Biochemist: A cysteine sits in a loop at the binding site, with an arginine beside it and helical isoleucines nearby. The target is the bacillithiol system redox-active protein YtxJ from a Flavobacteriales bacterium, possibly just one domain of it.

Target sequence: MKWIALKNISDLDKIKDDSKYNPQFIFKHSTRCSISNIVMSRFESTYDLSSLSVYFLDLLNYRDLSNKIAYDFQVKHESPQLLVIHNRICNLHSSHTNINQLNLLD

Starting 73-residue minibinder: SKAERRYYKQEMKETYKLLMKGEVKGLTKSEKRRVLKQLIEFFEAEEDDDDEDDDVDEDEMRSMKKSLKELLQ

The predicted pose of the binder on its target:
């Protein structure tokens, strides 16, 4: 799985544009928090998303961008949180350990 | 940075709330211990912090630490 850093609004605009061609995954990650590290590690080992675009957002350094994502997609900020973007909208979101219970077989 | 520290503090408080509500499921015993130890260490550091105007209620901190230690048992 290749993580792409999401650091600014132009990265987010590219995610929205690319989401018209294939789903884009945004993982909101708190790098110093044990739950977030556990959930991210399990996500990496559970899913083979190597053909998909998977972004991480560092919540400790880019909280304003996390809040913009919440506004744009109408999904409350949570940590950790996974959002799946397709056709410029959020089709699926999950938070905390629930992320590890998702079935992403499609 | 000051912003990073503020967000980390928010994250620790939210983690505490999630644990107390039973909304953090699917952790192994070892993983749960790791989360609980991080929270205890955070609240211990906050008790010793001489920061002024945003004084944290010591009784509240002590109560949260006690609850966390009980969960470790």
């Amino acid at each position: 799985m290749k993580w792409i850093a999401l650091k600014n609004i132009s990265d987010l605009d590219k995610i929205k544009d690319d989401s018209k061609y294939n789903p884009q995954f945004i993982f909101k990650h708190s790098t110093r928090c044990s739950i977030s590290n556990i959930v991210m590690s399990r996500f990496e080992s559970t899913y083979d998303l190597s053909s998909l675009s998977v972004y991480f957002l560092d919540l400790l350094n880019y909280r304003d961008l996390s809040n913009k994502i919440a506004y744009d997609f109408q999904v409350k900020h949570e940590s950790p949180q996974l959002l799946v973007i397709h056709n410029r909208i959020c089709n699926l979101h999950s938070s905390h350990t629930n992320i590890n219970q998702l079935n992403l077989l499609d | 940075s000051k912003a990073e520290r503020r967000y980390y503090k928010q994250e620790m408080k939210e983690t505490y709330k999630l644990l107390m509500k039973g909304e953090v499921k699917g952790l192994t015993k070892s993983e749960k211990r790791r989360v609980l130890k991080q929270l205890i260490e955070f609240f211990e550091a906050e008790e010793d912090d001489d920061d002024e105007d945003d004084d944290v209620d010591e009784d509240e901190m002590r109560s949260m630490k006690k609850s966390l230690k009980e969960l470790l048992q």

How should I read the outcomes?

Structural biologist: The structures and the changes in binding are all computed, not measured. Each round mutates the best binder so far, the parent, and is compared with it.

Biochemist: The first round is Y8L, V24L and D50G. Y8, in helix 1, rests on target R32 and C33. Among the loop residues, V24 meets target I35 and D50 has no lasting contact. What happens?

Structural biologist: Predicted binding is stronger, and this becomes the parent. L8 trades target C33 for L60, L24 moves to target T97, and G50 stays clear. Binder Y7 gains target L59 and H77, although binder E11 loses its salt bridge to target R63. The leucines may seat the binder better, but no mutation is isolated.

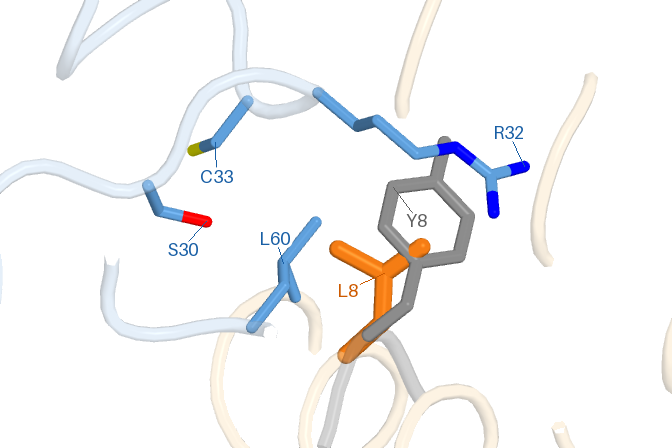
Y8L, with the old side chain gray, the new one orange, and target S30, R32, C33 and L60 blue. Dashes in these pictures mark polar contacts in a single prediction; the text counts only contacts that most of the models share.

Biochemist: What about L8F, L18I and E31Q? L8 spans target R32 and L60, L18 in helix 1 touches target H96, and E31 in helix 2 lies against target I38 while pairing with R42.

Structural biologist: The modelled interface deteriorates. F8 exchanges target L60 for C33, I18 keeps its histidine contact, and Q31 reduces the salt bridge to a hydrogen bond. Binder Y7 loses its recent gains, suggesting that an aromatic neighbour shifts it.

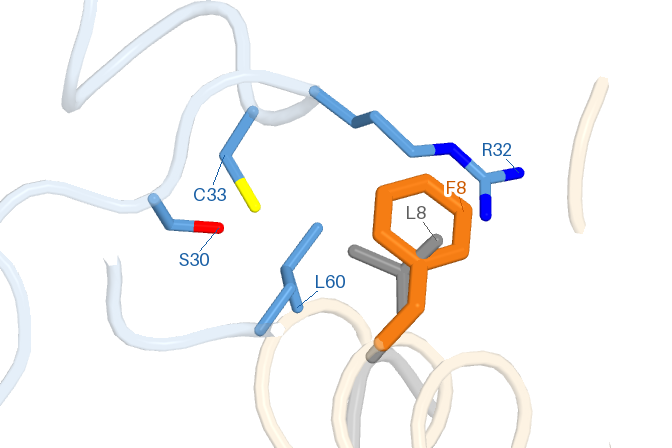
L8F beside target R32, C33 and L60.

Biochemist: Next come L8V, M12Y and L24N. L8 contacts target R32 and L60, M12 in helix 1 grazes target R32 and C33, and L24 leans on target T97.

Structural biologist: Predicted affinity falls sharply. Y12 hydrogen-bonds to the backbone of target R32, but V8 misses target L60 and N24 only brushes target T97. Losing the leucines' nonpolar reach may outweigh the added bond.

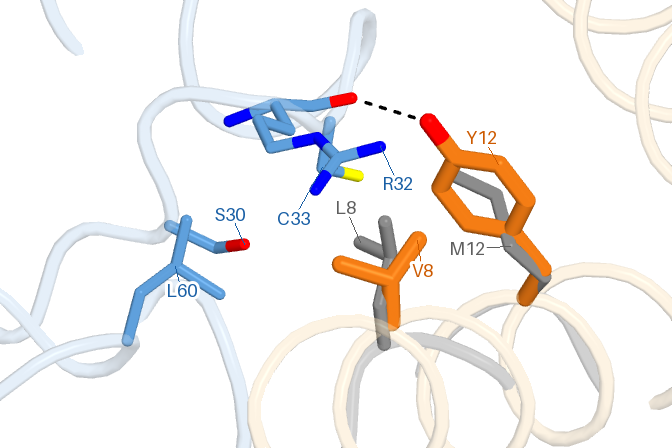
L8V and M12Y near target R32, C33 and L60.

Biochemist: And E11D, L18D and E31D? E11, in helix 1, hydrogen-bonds to target S30 and S79, L18 touches target H96, and E31 pairs with target R42.

Structural biologist: Predicted binding is about the same, so the parent stays. D11 keeps target S30 and swaps S79 for a salt bridge to R63. D18 hydrogen-bonds to target H96, while D31 loses its salt bridge. The gains and losses may cancel.

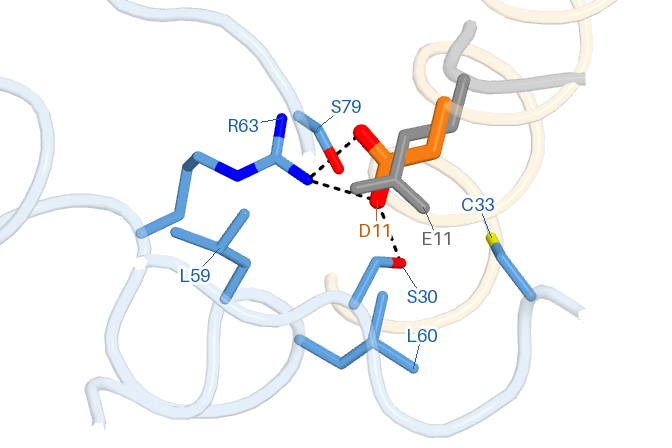
E11D among target S30, R63 and S79.

Biochemist: How do E4Q, Y7L and L18F fare? In helix 1, E4 touches target L60, Y7 lies across target L59, L60 and R63 and hydrogen-bonds to H77, and L18 meets target H96.

Structural biologist: They give weaker predicted binding. Q4 adds a hydrogen bond to target N61 and F18 stays on the histidine, but L7 retains only target R63. Losing tyrosine's broad ring and hydroxyl is a plausible cause.

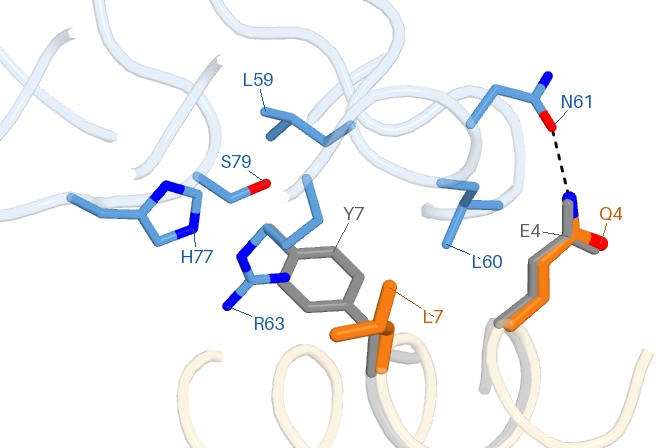
Y7L and E4Q with target L59, L60, N61, R63 and H77.

Biochemist: Take L8P, E31N and R34K. L8 sits against target R32 and L60. E31 and R34, in helix 2, both touch target I38, and E31 also pairs with target R42.

Structural biologist: Here predicted affinity falls. P8 keeps only target L60, N31 has no salt bridge, and K34 merely skims target S34. Binder E4 and Y7 both leave target L60, perhaps because proline distorts their helix.

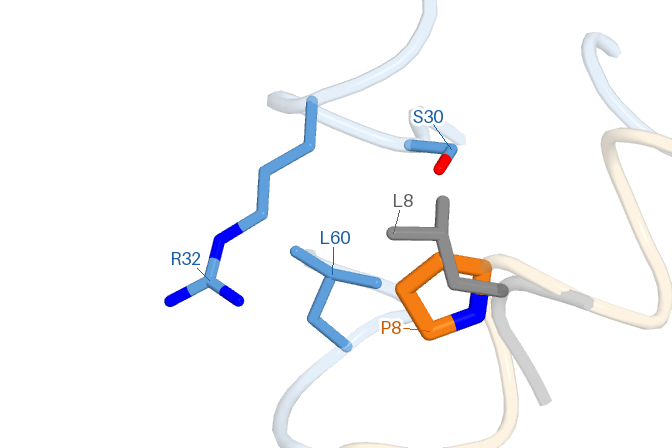
L8P next to target S30, R32 and L60.

Biochemist: What follows from E11Q, L18M and E23L? E11 bonds to target S30 and S79, L18 rests on target H96, and loop residue E23 grazes target T97.

Structural biologist: Predicted binding is weaker. Q11 keeps both hydrogen bonds and touches target C33, M18 and L23 contact much as before, and binder E4 leaves target L60. Removing negative charge might matter, but the contacts explain little.

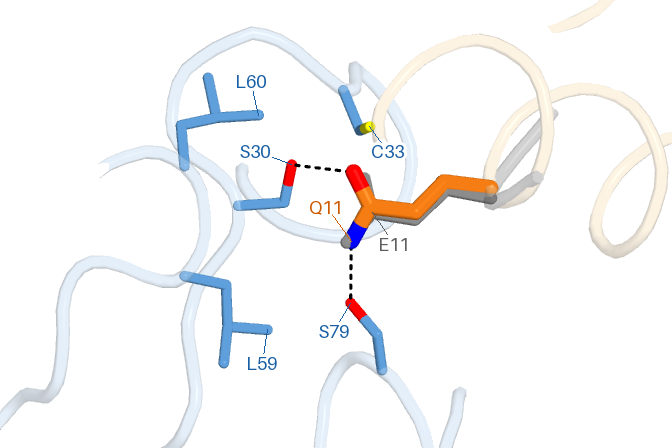
E11Q near target S30, C33 and S79.

Biochemist: Now E11N, L24Q and E31D. E11 engages those two target serines, L24 touches target T97, and E31 meets target I38 and R42.

Structural biologist: The modelled interface deteriorates markedly. N11 loses target S79, although Q24 adds target I35 and a hydrogen bond to T97, and D31 keeps the salt bridge this time. A short, neutral residue at 11 and a polar one at 24 may both be costly.

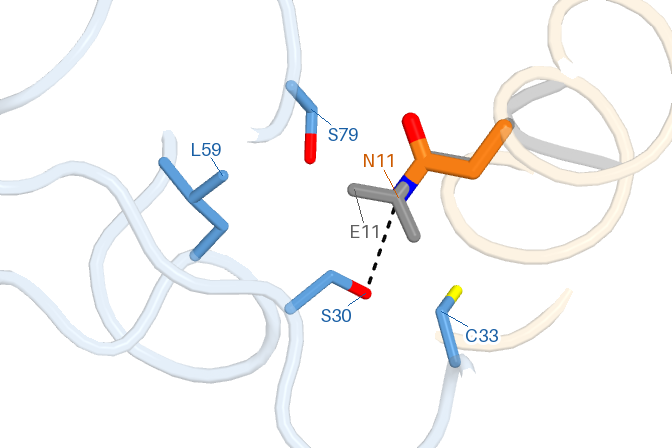
E11N alongside target S30, C33 and S79.

Biochemist: What of E4D, Y7R and L27M? E4 touches target L60, Y7 engages target L59, L60, R63 and H77, and loop residue L27 spans target I35 and T97.

Structural biologist: Predicted binding is far weaker. D4 scarcely reaches target L60, R7 keeps only target R63, and M27 loses target I35. Binder L8 also loses both partners. Repulsion between the two arginines probably helps unseat this end of helix 1.

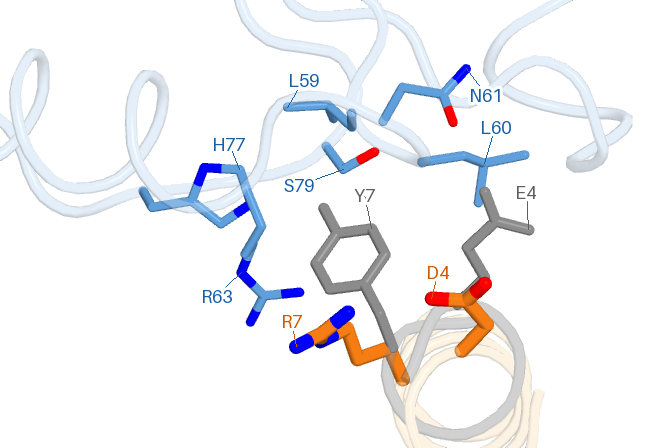
Y7R and E4D with target L59, L60, R63 and H77.

Biochemist: Consider L8A, E11S and T28V. L8 contacts target R32 and L60, E11 bonds to target S30 and S79, and loop residue T28 brushes target R42.

Structural biologist: There is a large fall in predicted affinity. Neither A8 nor S11 maintains a contact, while V28 remains marginal. The two helix 1 side chains are probably too short to reach the target's loops.

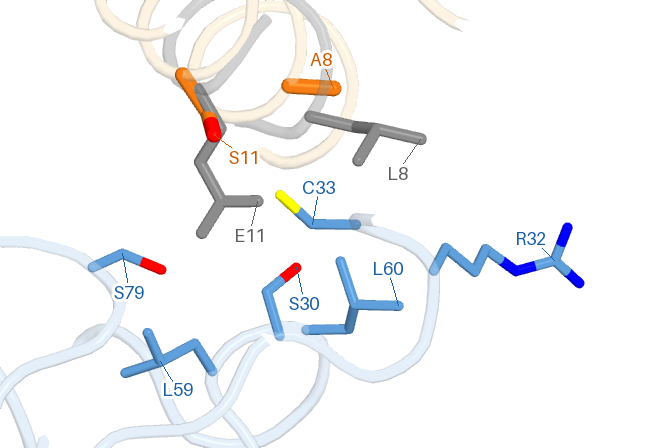
E11S and L8A facing target S30, R32, L60 and S79.

Biochemist: And E4K, L27F and E31T? E4 meets target L60, L27 lies on target I35 and T97, and E31 pairs with target R42.

Structural biologist: Predicted binding is much weaker. K4 hydrogen-bonds to target N61, F27 shifts from target I35 toward I38 and R42, and T31 loses the salt bridge. A bulky ring beside an arginine deprived of its acidic partner may be a poor exchange.

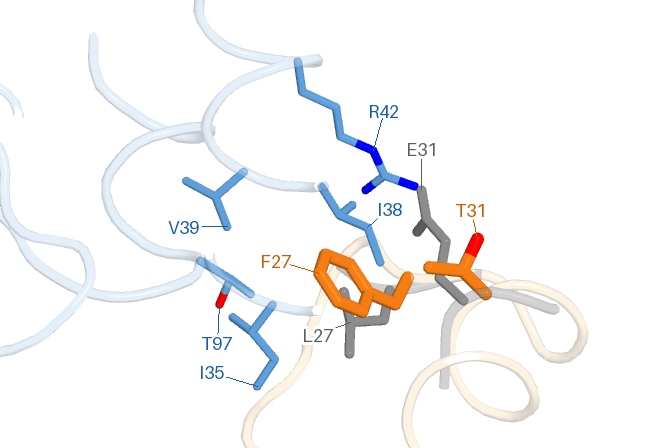
L27F and E31T by target I35, I38, R42 and T97.

Biochemist: How about E11R, T15W and L18N? Along helix 1, E11 bonds to target S30 and S79, T15 lightly contacts target C33 and I35, and L18 touches target H96.

Structural biologist: Predicted affinity falls steeply, and the binder cannot be placed reliably, so there are no contacts to interpret. Arginine near target R63 could repel, and tryptophan could crowd the interface, but both are conjecture.

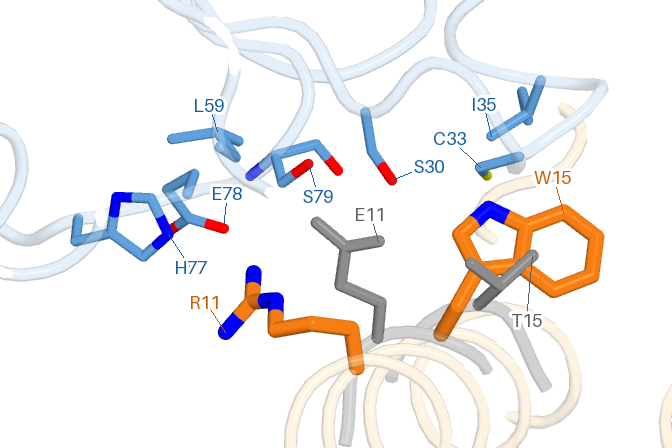
E11R and T15W with target S30, C33, I35 and S79.

Biochemist: Then E4D, E23Q and L24H. E4 rests on target L60, while E23 skims target T97 and L24 sits against it.

Structural biologist: With these, the modelled interface deteriorates. D4 gains a salt bridge to target R63, but H24 disengages, and binder K25 loses its backbone hydrogen bond to target T97. Leucine at 24 may help position that binder loop.

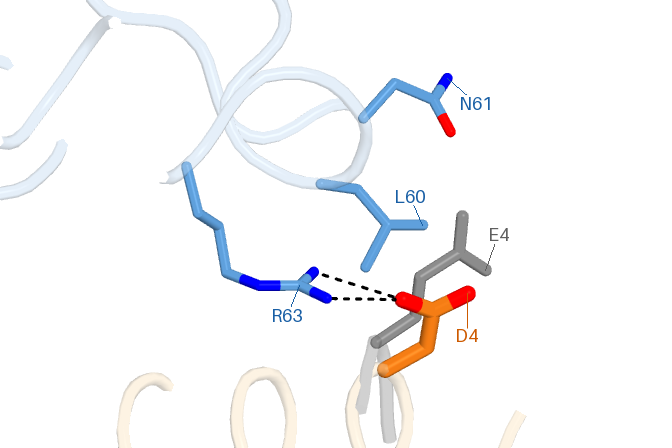
E4D near target L60, N61 and R63.

Biochemist: What do G26W, R34M and Q38T do? The loop backbone at G26 bonds to target R42, and R34 touches target I38. Q38, in helix 2, lies on target C33 and hydrogen-bonds to S34 and the R32 backbone.

Structural biologist: Predicted binding is far weaker, with no dependable arrangement of the complex. The loop may need glycine's backbone freedom, and threonine lacks glutamine's reach, but the mutations' effects cannot be separated.

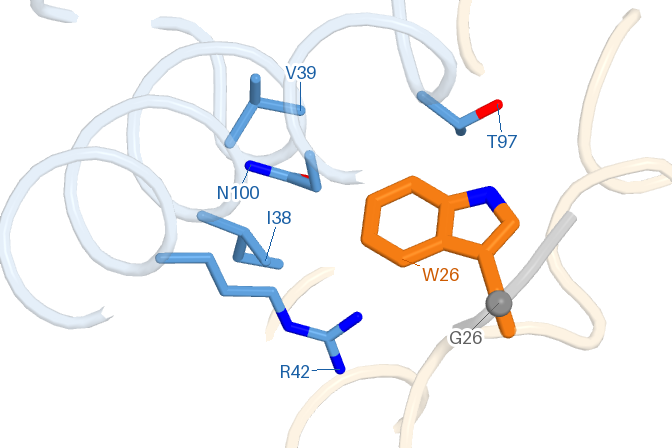
G26W beside target I38, R42 and T97.

Biochemist: Next are E11D, K25P and K66E. E11 bonds to target S30 and S79, K25's backbone bonds to target T97, and K66, in helix 3, has no persistent contact.

Structural biologist: Predicted affinity rises, and all three pass into the new parent. D11 bonds to target S30 and pairs with R63, P25 preserves the backbone bond, and E66 stays clear. Binder Q10 also bonds to target R63, while binder Y7 gives up target L59 and H77. Proline may stiffen the loop usefully. D11 makes the same contacts in round four without a net gain, so it cannot simply take the credit.

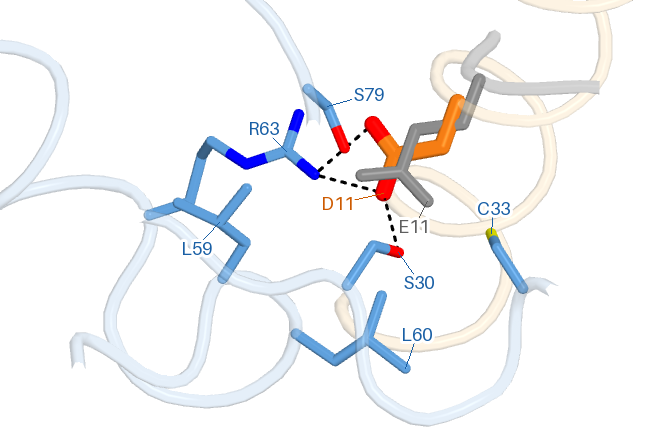
E11D with target S30, R63 and S79.

Biochemist: On that parent, what about E4Q, D54S and E70K? E4 touches target L60, while D54 in a loop and E70 in helix 3 have no regular target partner.

Structural biologist: Predicted affinity is essentially unchanged, and the parent stands. Q4 hydrogen-bonds to target N61 while binder L8 loses target L60, possibly an even trade.

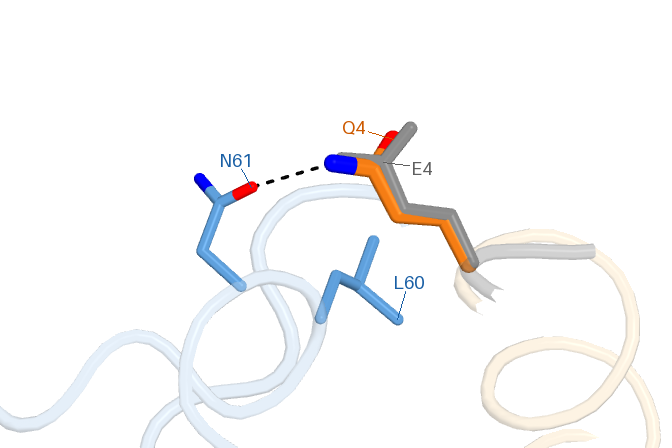
E4Q beside target L60 and N61.

Biochemist: And E4Q with T15A and F43Y? E4 meets target L60, T15 now rests on target I35, and F43, in helix 2, lies outside the interface.

Structural biologist: Predicted binding is weaker. Q4 again bonds to target N61 and A15 keeps target I35, but binder L8, M12 and E14 lose their packing against target L60, C33 and E78, respectively. Helix 1 may sit less snugly.

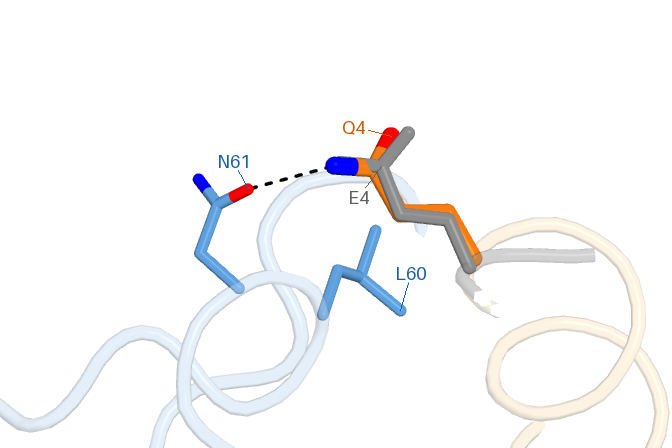
E4Q near target L60 and N61.

Biochemist: What if E4Q and T15A come with L36I? E4 and T15 touch target L60 and I35, and L36, in helix 2, has no stable target contact.

Structural biologist: Predicted affinity holds roughly level, so the parent remains. Q4 and A15 make the same contacts as in the previous round, and binder L24 replaces L27 on target I35. The comparison suggests that F43Y is less well tolerated than L36I, perhaps through the binder's own fold.

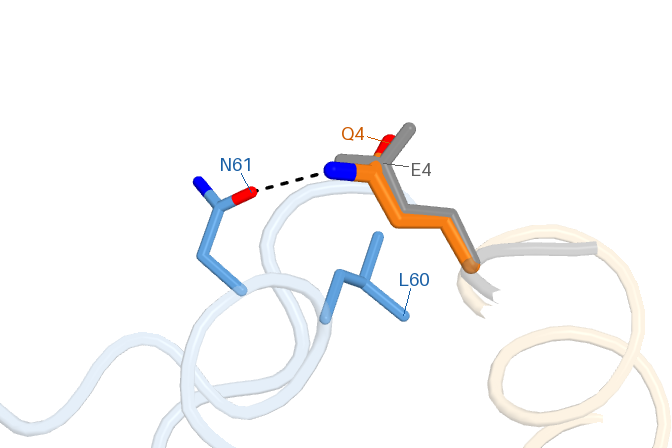
E4Q with target L60 and N61.

Biochemist: Which design is best overall?

Structural biologist: The one from round fifteen, carrying Y8L, E11D, V24L, K25P, D50G and K66E. Its predicted binding is far stronger than the starting design's, and its interface is modelled with confidence.

Final sequence: SKAERRYLKQDMKETYKLLMKGELPGLTKSEKRRVLKQLIEFFEAEEDDGDEDDDVDEDEMRSMKESLKELLQ

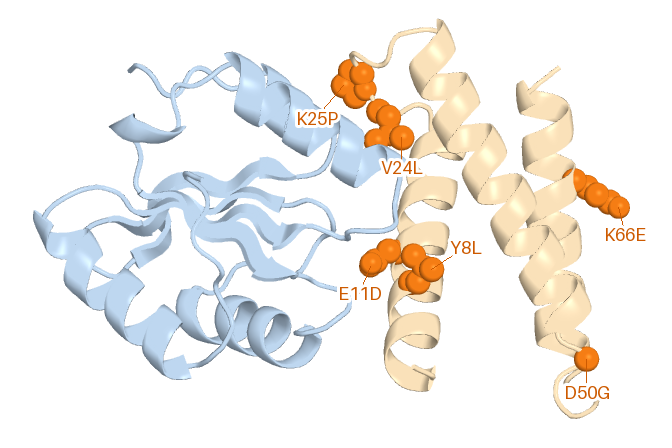
The final complex, with the target pale blue, the binder pale orange and side chains that differ from the start as orange spheres.

Biochemist: So what does this target want from a binder?

Structural biologist: In helix 1, the predictions favor tyrosine at 7 against target L60 and R63, leucine at 8 between target R32 and L60, and an acid at 11, where aspartate reaches target S30 and R63.

In the loop, they favor leucines at 24 and 27 against target T97, with the latter also on target I35, and proline and glycine at 25 and 26, whose backbones bond to target T97 and R42. Helix 2 retains glutamate at 31 for target R42 and glutamine at 38 for the target's cysteine loop.

They disfavor positive charge at 7 or 11, small, aromatic or proline residues at 8, polar residues at 24, and probably tryptophan at 15 or 26. Because the mutations come in groups, each of these preferences is an inference.